# Nanobody design against an Azospirillum SirA family protein

The target was a SirA family protein from Azospirillum.

Target sequence: MSDHPLDTKGLQCPLPVLRARKAMKAIAVGDTLTVEATDPGSRKDFPAFCDATGNRLLSVEEVGGVLRFVIERLV

Starting nanobody, numbered sequentially along its chain: QVQLQESGGGLVEAGGSLRLSCLGSGLTSSFYRRGWFRQAPGKEREFVASILWSDGSTNYADSVKGRFTISRDNAKNTVYLQMSSLKPEDTAVYYCAGLDLNFEPVWGQGTQVTVSS

Backbone model:
Amino acid sequence: MSDHPLDTKGLQCPLPVLRARKAMKAIAVGDTLTVEATDPGSRKDFPAFCDATGNRLLSVEEVGGVLRFVIERLV
Amino acid sequence: QVQLQESGGGLVEAGGSLRLSCLGSGLTSSFYRRGWFRQAPGKEREFVASILWSDGSTNYADSVKGRFTISRDNAKNTVYLQMSSLKPEDTAVYYCAGLDLNFEPVWGQGTQVTVSS
């Protein structure tokens, strides 16, 4: 199981989730993608993305205005 | 099948205004987000504006903030881009875009906007 970072700080929605969509296709099933974002709309986009695509949102954290989403690829 | 159709492009003088429209047809109300991208000659396609369909919240590229406004008419399944204070740098093909409920992108064919100095 590997973790893959993705930096989308400074990008406005929907760009973070579109970048995450592309990145998810490039990692193995069972790997995680850790996305950093600053646009608050990401709090809606990433749960919706995981639900729609059948992947698991493991955690959501915010430190110093940076949101961090950890997503496990299940499919 | 879902299709997006842009209209309203054209030639406009710098400082002028133009309103683009994007009609969705087929599976209406099937989008998570709608928006606009643009591509100038010799450049990659760039984000302009988006609107979240559920609550109407908007996002704008820094280069257009304060000058462009995205809006929607749910009854007509239409998204608009009101462009004001246009600059020659805004010259591009403008693409309507949608992100469907499966997070798959849908693109229109594009409409040319040309801003003369």

Nothing was measured in the lab: structures and outcomes alike were computed predictions.

## The CDR loops at target P14, K44 and D45

The first design made the substitution R33P in CDR1, where the arginine had rested against target P14 and formed a salt bridge with target D45. Binding was expected to be far weaker than that of the parent, the starting nanobody. The variant could not be placed reliably on the target. Proline cannot pair with a carboxylate, and its rigid backbone may also have distorted the loop.

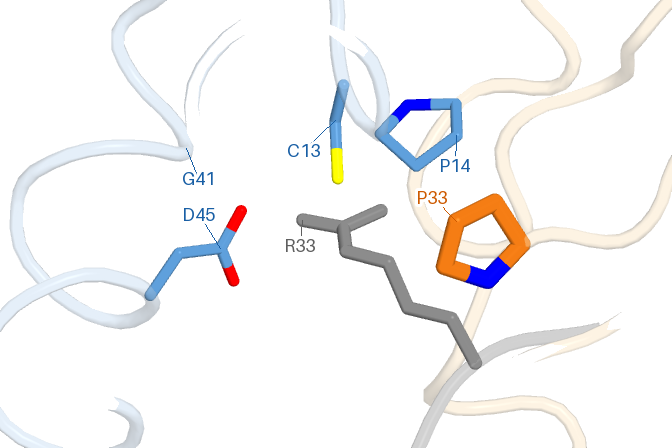
Binder R33P near target C13, P14, G41 and D45, with the old side chain in gray, the new one in orange and target residues in blue. Throughout, dashed lines are the polar contacts of just the one model drawn; only those that persist from model to model count as bonds in the text.

L52Y changed a CDR2 leucine that had only grazed target K44. When evaluated, it hurt predicted binding badly, and no dependable binding geometry emerged. So slight a contact did not explain the loss, though there may have been too little room for a ring.

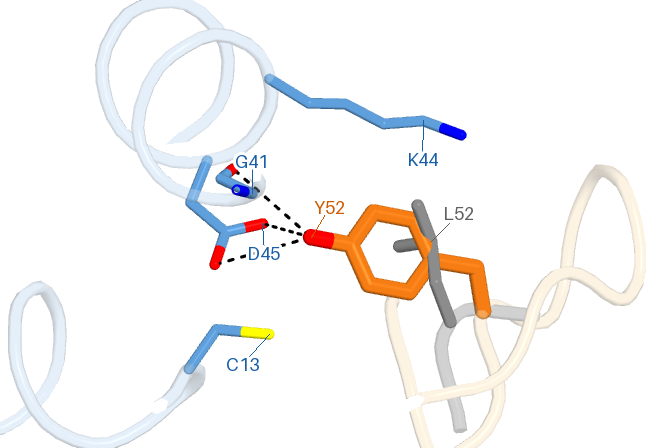
Binder L52Y with target C13, G41, K44 and D45.

L52S+N102D shortened the same leucine and put a charge on CDR3 residue 102, which had lightly brushed target A52 and T53. All told, this variant was predicted to bind far more weakly than the parent. Its placement was uncertain. Either lost hydrophobic support in CDR2 or an unpaired carboxylate could have been responsible.

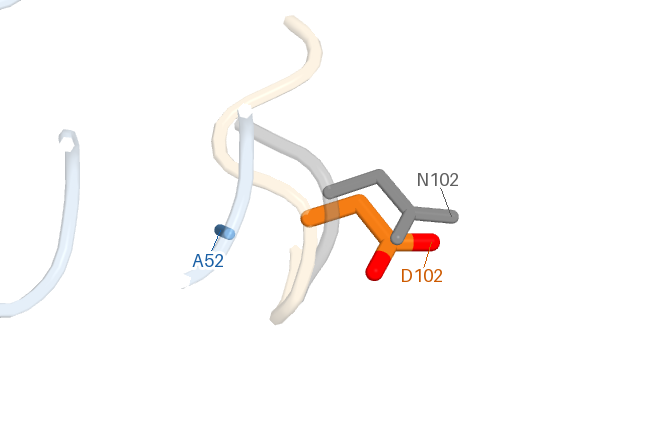
The binder's N102D substitution beside target A52.

F103Y added a hydroxyl to a CDR3 ring that had nestled among target V17, A48, F49 and A52, while its backbone hydrogen-bonded to target R21. In essence, the substitution pushed predicted binding sharply downward, and the starting nanobody remained the parent. No trustworthy complex was obtained. A hydroxyl is costly to bury without a partner, and in this background it may not have found one.

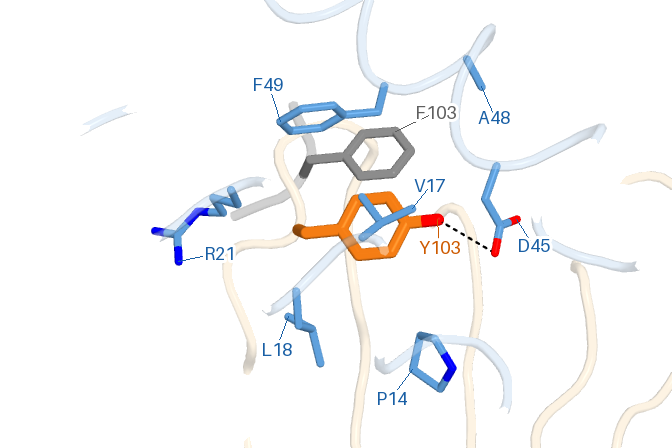
Binder F103Y among target P14, V17, L18, R21, D45, A48 and F49.

R33Y put an aromatic ring in place of the CDR1 arginine that had touched target P14 and paired with target D45. Taken on its own, it appeared to favor modelled binding greatly, and this design became the parent. Binder Y33 lay against both target residues and hydrogen-bonded to D45, while binder N59 lost its packing against target C13. Tyrosine probably suited this mixed surface by offering a flat face to the proline and a hydrogen-bond donor to the carboxylate.

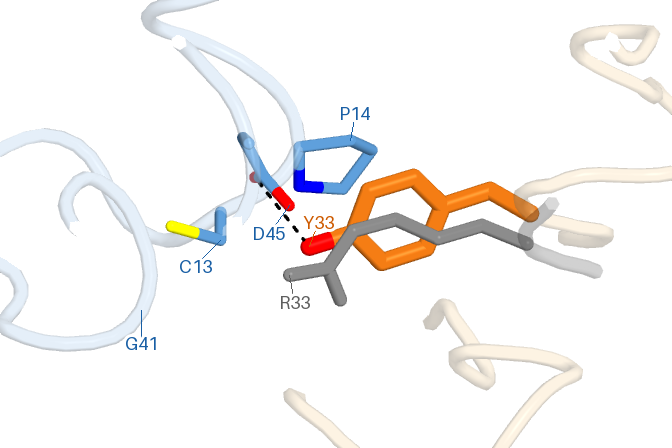
Binder R33Y with target C13, P14, G41 and D45.

## CDR1 and CDR3 along the target's helices

On the parent carrying Y33, F103I replaced the ring that had contacted target V17, A48, F49 and A52 with a branched aliphatic side chain. Compared with the parent, it was predicted to reduce affinity greatly. Binder I103 kept only the backbone hydrogen bond to target R21. Binder L101 picked up target V17 and A48, and binder L99 reached target P14, while binder P105 came away from target R21. CDR3 seemed to have rearranged without making up for the ring.

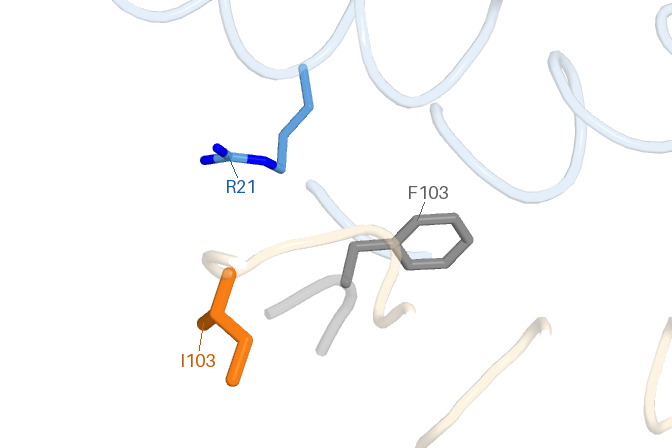
Binder F103I near target R21, with the old binder laid onto the new pose.

Y32F+E104K altered two polar contacts. In CDR1, Y32 had hydrogen-bonded to target D45 and the backbone of target K44, with its ring against target D45 and A48. In CDR3, E104 had formed a salt bridge with target R21. Binding was expected to be much weaker than the parent's. Binder F32 kept the packing but neither hydrogen bond, and binder K104 scarcely reached target R21. The missing hydroxyl, the meeting of like charges or both could have caused the drop.

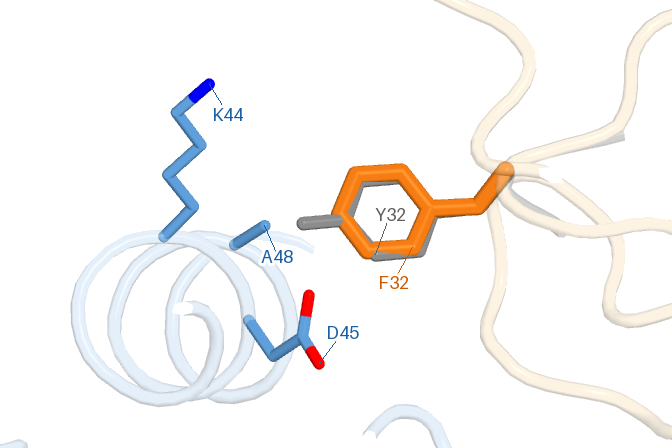
The binder's Y32F substitution with target K44, D45 and A48.

F103V put a still smaller side chain where the CDR3 ring had met target V17, A48, F49 and A52. On evaluation, it hurt computed binding severely. Again, position 103 kept only its backbone bond to target R21, and binder P105 lost its packing there. Binder L101 now covered target V17, A48 and F49. Like isoleucine, valine was apparently too short or poorly shaped for this patch, despite being hydrophobic.

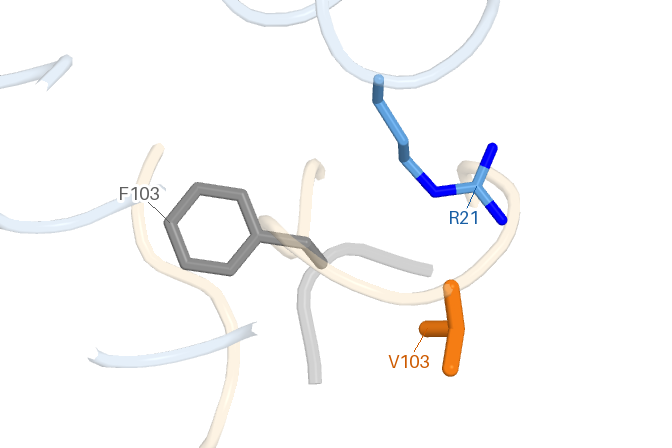
Binder F103V near target R21, with the old binder superimposed on the new pose.

Y32H placed a smaller, polar ring where the CDR1 tyrosine had engaged target K44, D45 and A48. Overall, the variant was predicted to bind more weakly than the parent. Binder H32 still hydrogen-bonded to target D45, but gave up the packing and the bond to the target's K44 backbone. The surviving bond may have limited the damage.

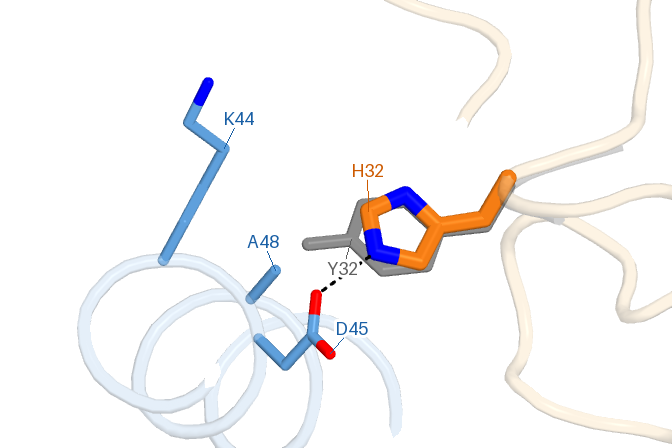
Binder Y32H with target K44, D45 and A48.

Y32E put a carboxylate in place of that same tyrosine, which had lain against target D45 and donated a hydrogen bond to it. This drove predicted binding steeply downward. No reliable arrangement of the two proteins was found. Glutamate probably repelled target D45, besides lacking a ring to cover target A48.

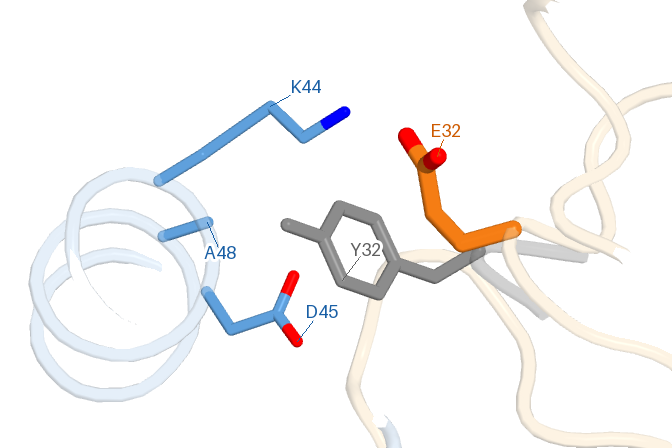
Binder Y32E with target K44, D45 and A48.

Y33H+L52T changed the CDR1 tyrosine that had met target P14 and D45, along with a CDR2 leucine that had no consistent target contact in this parent. Taken together, the substitutions appeared to disfavor modelled binding strongly. Binder H33 touched target C13, P14 and D45 and kept the hydrogen bond to D45, while binder T52 grazed target C13. However, binder Y32 lost its bond to target D45, and framework F47 lost its packing against target P14. The cost may have come through these neighbors, but could not be assigned to either substitution.

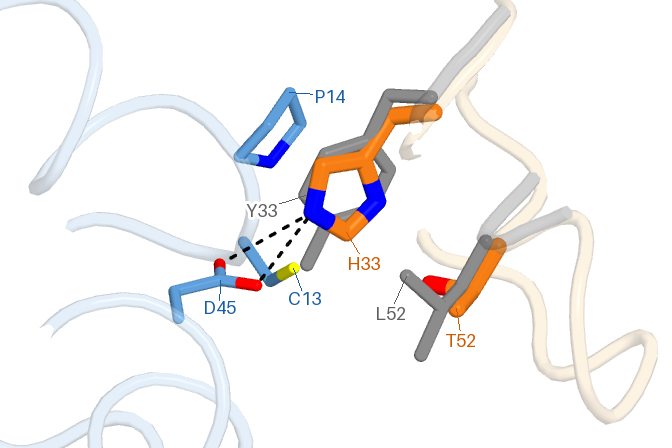
Binder Y33H+L52T with target C13, P14 and D45.

Y32K+F103Y altered both rings that had touched target A48: Y32, which also met target K44 and D45, and F103, which also packed against target V17, F49 and A52. Relative to the parent, the pair was predicted to reduce affinity. Binder K32 only skimmed target A48, and binder F47 again left target P14. Binder Y103 lost target A52 but kept the other contacts, adding packing and a hydrogen bond with target D45. That partner may have made the hydroxyl more tolerable than in the starting nanobody. Losing the Y32 contacts was a plausible cost, though Y32K was never tried alone.

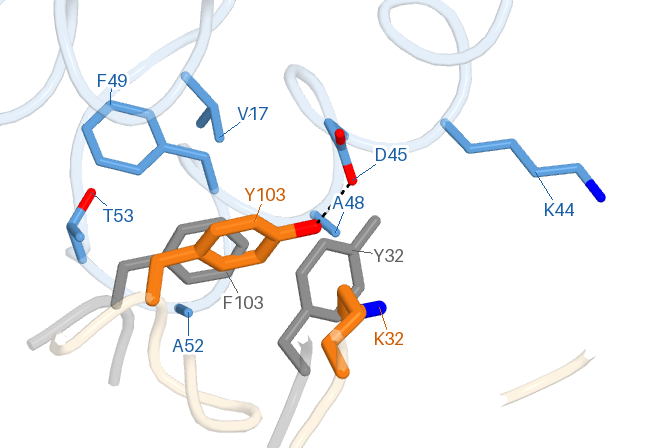
Binder Y32K+F103Y with target V17, K44, D45, A48, F49, A52 and T53.

## CDR2 at the target's C13 and P14 loop

S50R+D55Y enlarged two CDR2 residues. Binder S50 had hydrogen-bonded to the backbone of target C13 and rested against target P14, and binder D55 had formed a salt bridge with target K44. Expected binding was far weaker than the parent's, and the complex was too uncertain to read contacts from. Arginine may have crowded the target loop, while tyrosine could not supply the charge for the salt bridge.

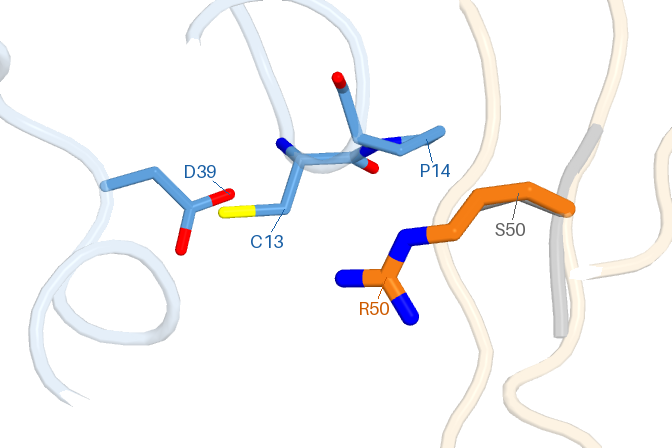
Binder S50R near target C13, P14 and D39, with the variant laid onto the earlier design's pose.

Y32K+S50D introduced charges where the CDR1 tyrosine had met target K44, D45 and A48 and the CDR2 serine had met target C13 and P14. When evaluated, the pair hurt predicted binding greatly. Unlike the earlier design containing Y32K, it yielded no credible placement. This hinted, without proof, that aspartate was poorly suited to lying against the target's backbone and proline ring.

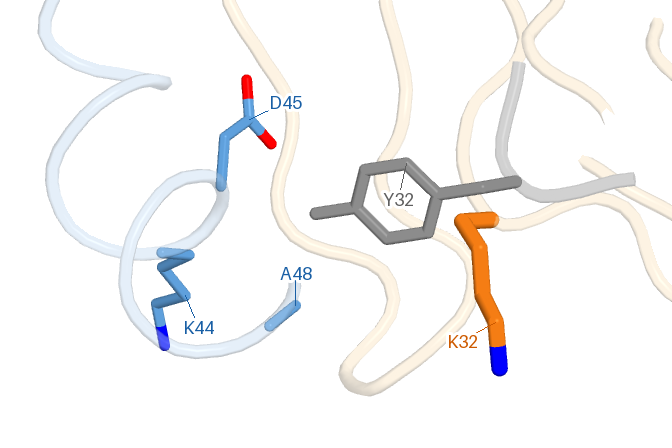
The binder's Y32K substitution with target K44, D45 and A48.

S50Q+L99T lengthened the serine beside target C13 and P14 and shortened a CDR3 leucine that had leaned on target L18. All told, the variant was computed to bind much more weakly, with no well-defined position on the target. Crowding at the loop or lost hydrophobic contact could have explained this. Every larger residue at binder position 50 had fared poorly, but always alongside another substitution.

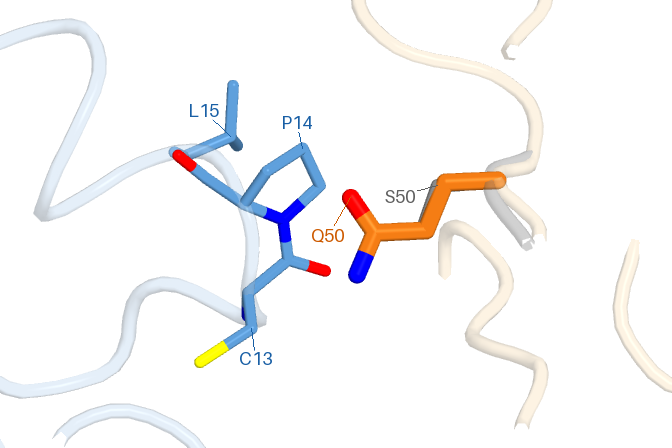
Binder S50Q near target C13, P14 and L15, with the variant superimposed on the earlier design's pose.

## Around the target's charged R21 and D45

D100T+P105L changed two CDR3 residues. Binder D100 had made no lasting target contact, and binder P105 had rested against target R21. In short, the pair pushed predicted binding upward, and both substitutions joined Y33 in the new parent. Binder T100 likewise made no lasting contact, binder L105 only brushed target L18 and R21, and binder E104 lost its salt bridge to target R21. These contacts did not explain the gain. Removing a charge or freeing the backbone from proline might have helped the loop settle.

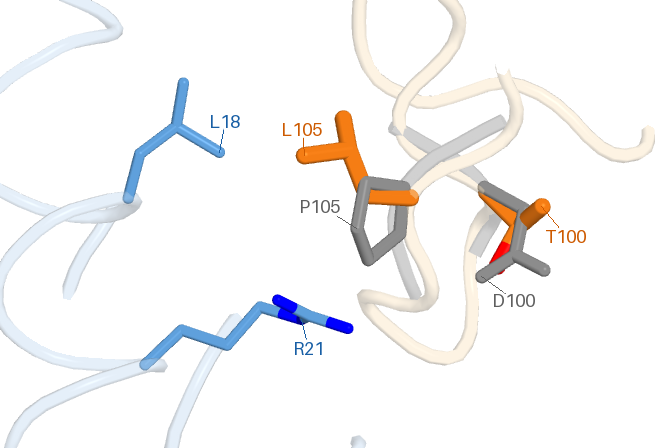
Binder D100T+P105L with target L18 and R21.

Y32R+Y33L replaced both CDR1 tyrosines. In this parent each had packed against and hydrogen-bonded to target D45, with Y32 also touching target A48 and Y33 touching target P14. As a pair, the substitutions appeared to disfavor modelled binding heavily. Binder R32 formed a salt bridge with target D45, and binder L33 kept only target P14. Elsewhere, binder F37 lost its packing with target L15, binder S50 its hydrogen bond to target C13, and binder D55 its salt bridge to target K44. The rings had probably helped seat the whole binding face.

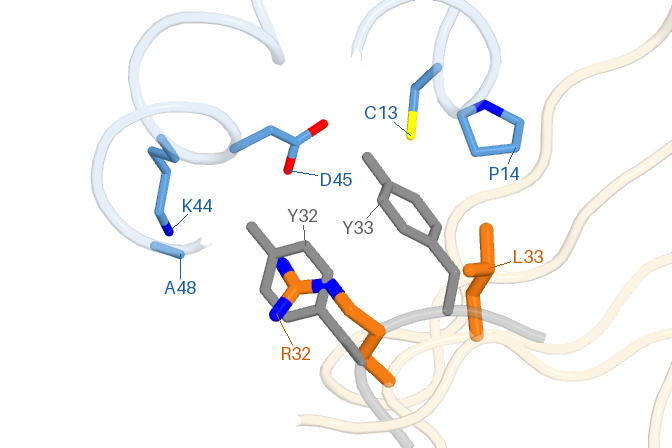
Binder Y32R+Y33L with target C13, P14, K44, D45 and A48.

## The whole interface

The best design carried R33Y+D100T+P105L. It had a confidently modelled interface and was predicted to bind far better than the starting nanobody.

Final sequence: QVQLQESGGGLVEAGGSLRLSCLGSGLTSSFYYRGWFRQAPGKEREFVASILWSDGSTNYADSVKGRFTISRDNAKNTVYLQMSSLKPEDTAVYYCAGLTLNFELVWGQGTQVTVSS

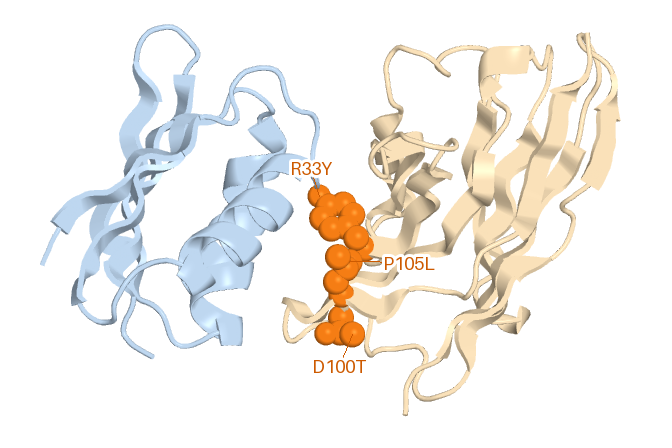
The final complex, with the target in pale blue, the binder in pale orange and side chains that differ from the start as orange spheres.

The predictions favored an interface built on three aromatic binder residues. Phenylalanine at 103 covered the hydrophobic patch of target V17, A48, F49 and A52, with its backbone bonded to target R21. Tyrosines at 32 and 33 each combined packing with a hydrogen bond to target D45, while covering target A48 and P14 respectively.

Around them, the best design kept a small, polar S50 at the target's C13 and P14 loop, an acidic D55 opposite target K44 and a hydrophobic L99 on target L18, although none was varied alone. Framework F37 and F47 covered target L15, while binder N59 and Y60 hydrogen-bonded to target C13 and Q12. Those binder positions were never substituted.

The predictions disfavored smaller aliphatic residues or an added hydroxyl at binder position 103, an acid at 32, proline at 33, and every design that enlarged S50 or replaced L52. The salt bridge to target R21 appeared dispensable, and at target D45 the predictions favored rings that could both pack and hydrogen-bond over a simple opposing charge.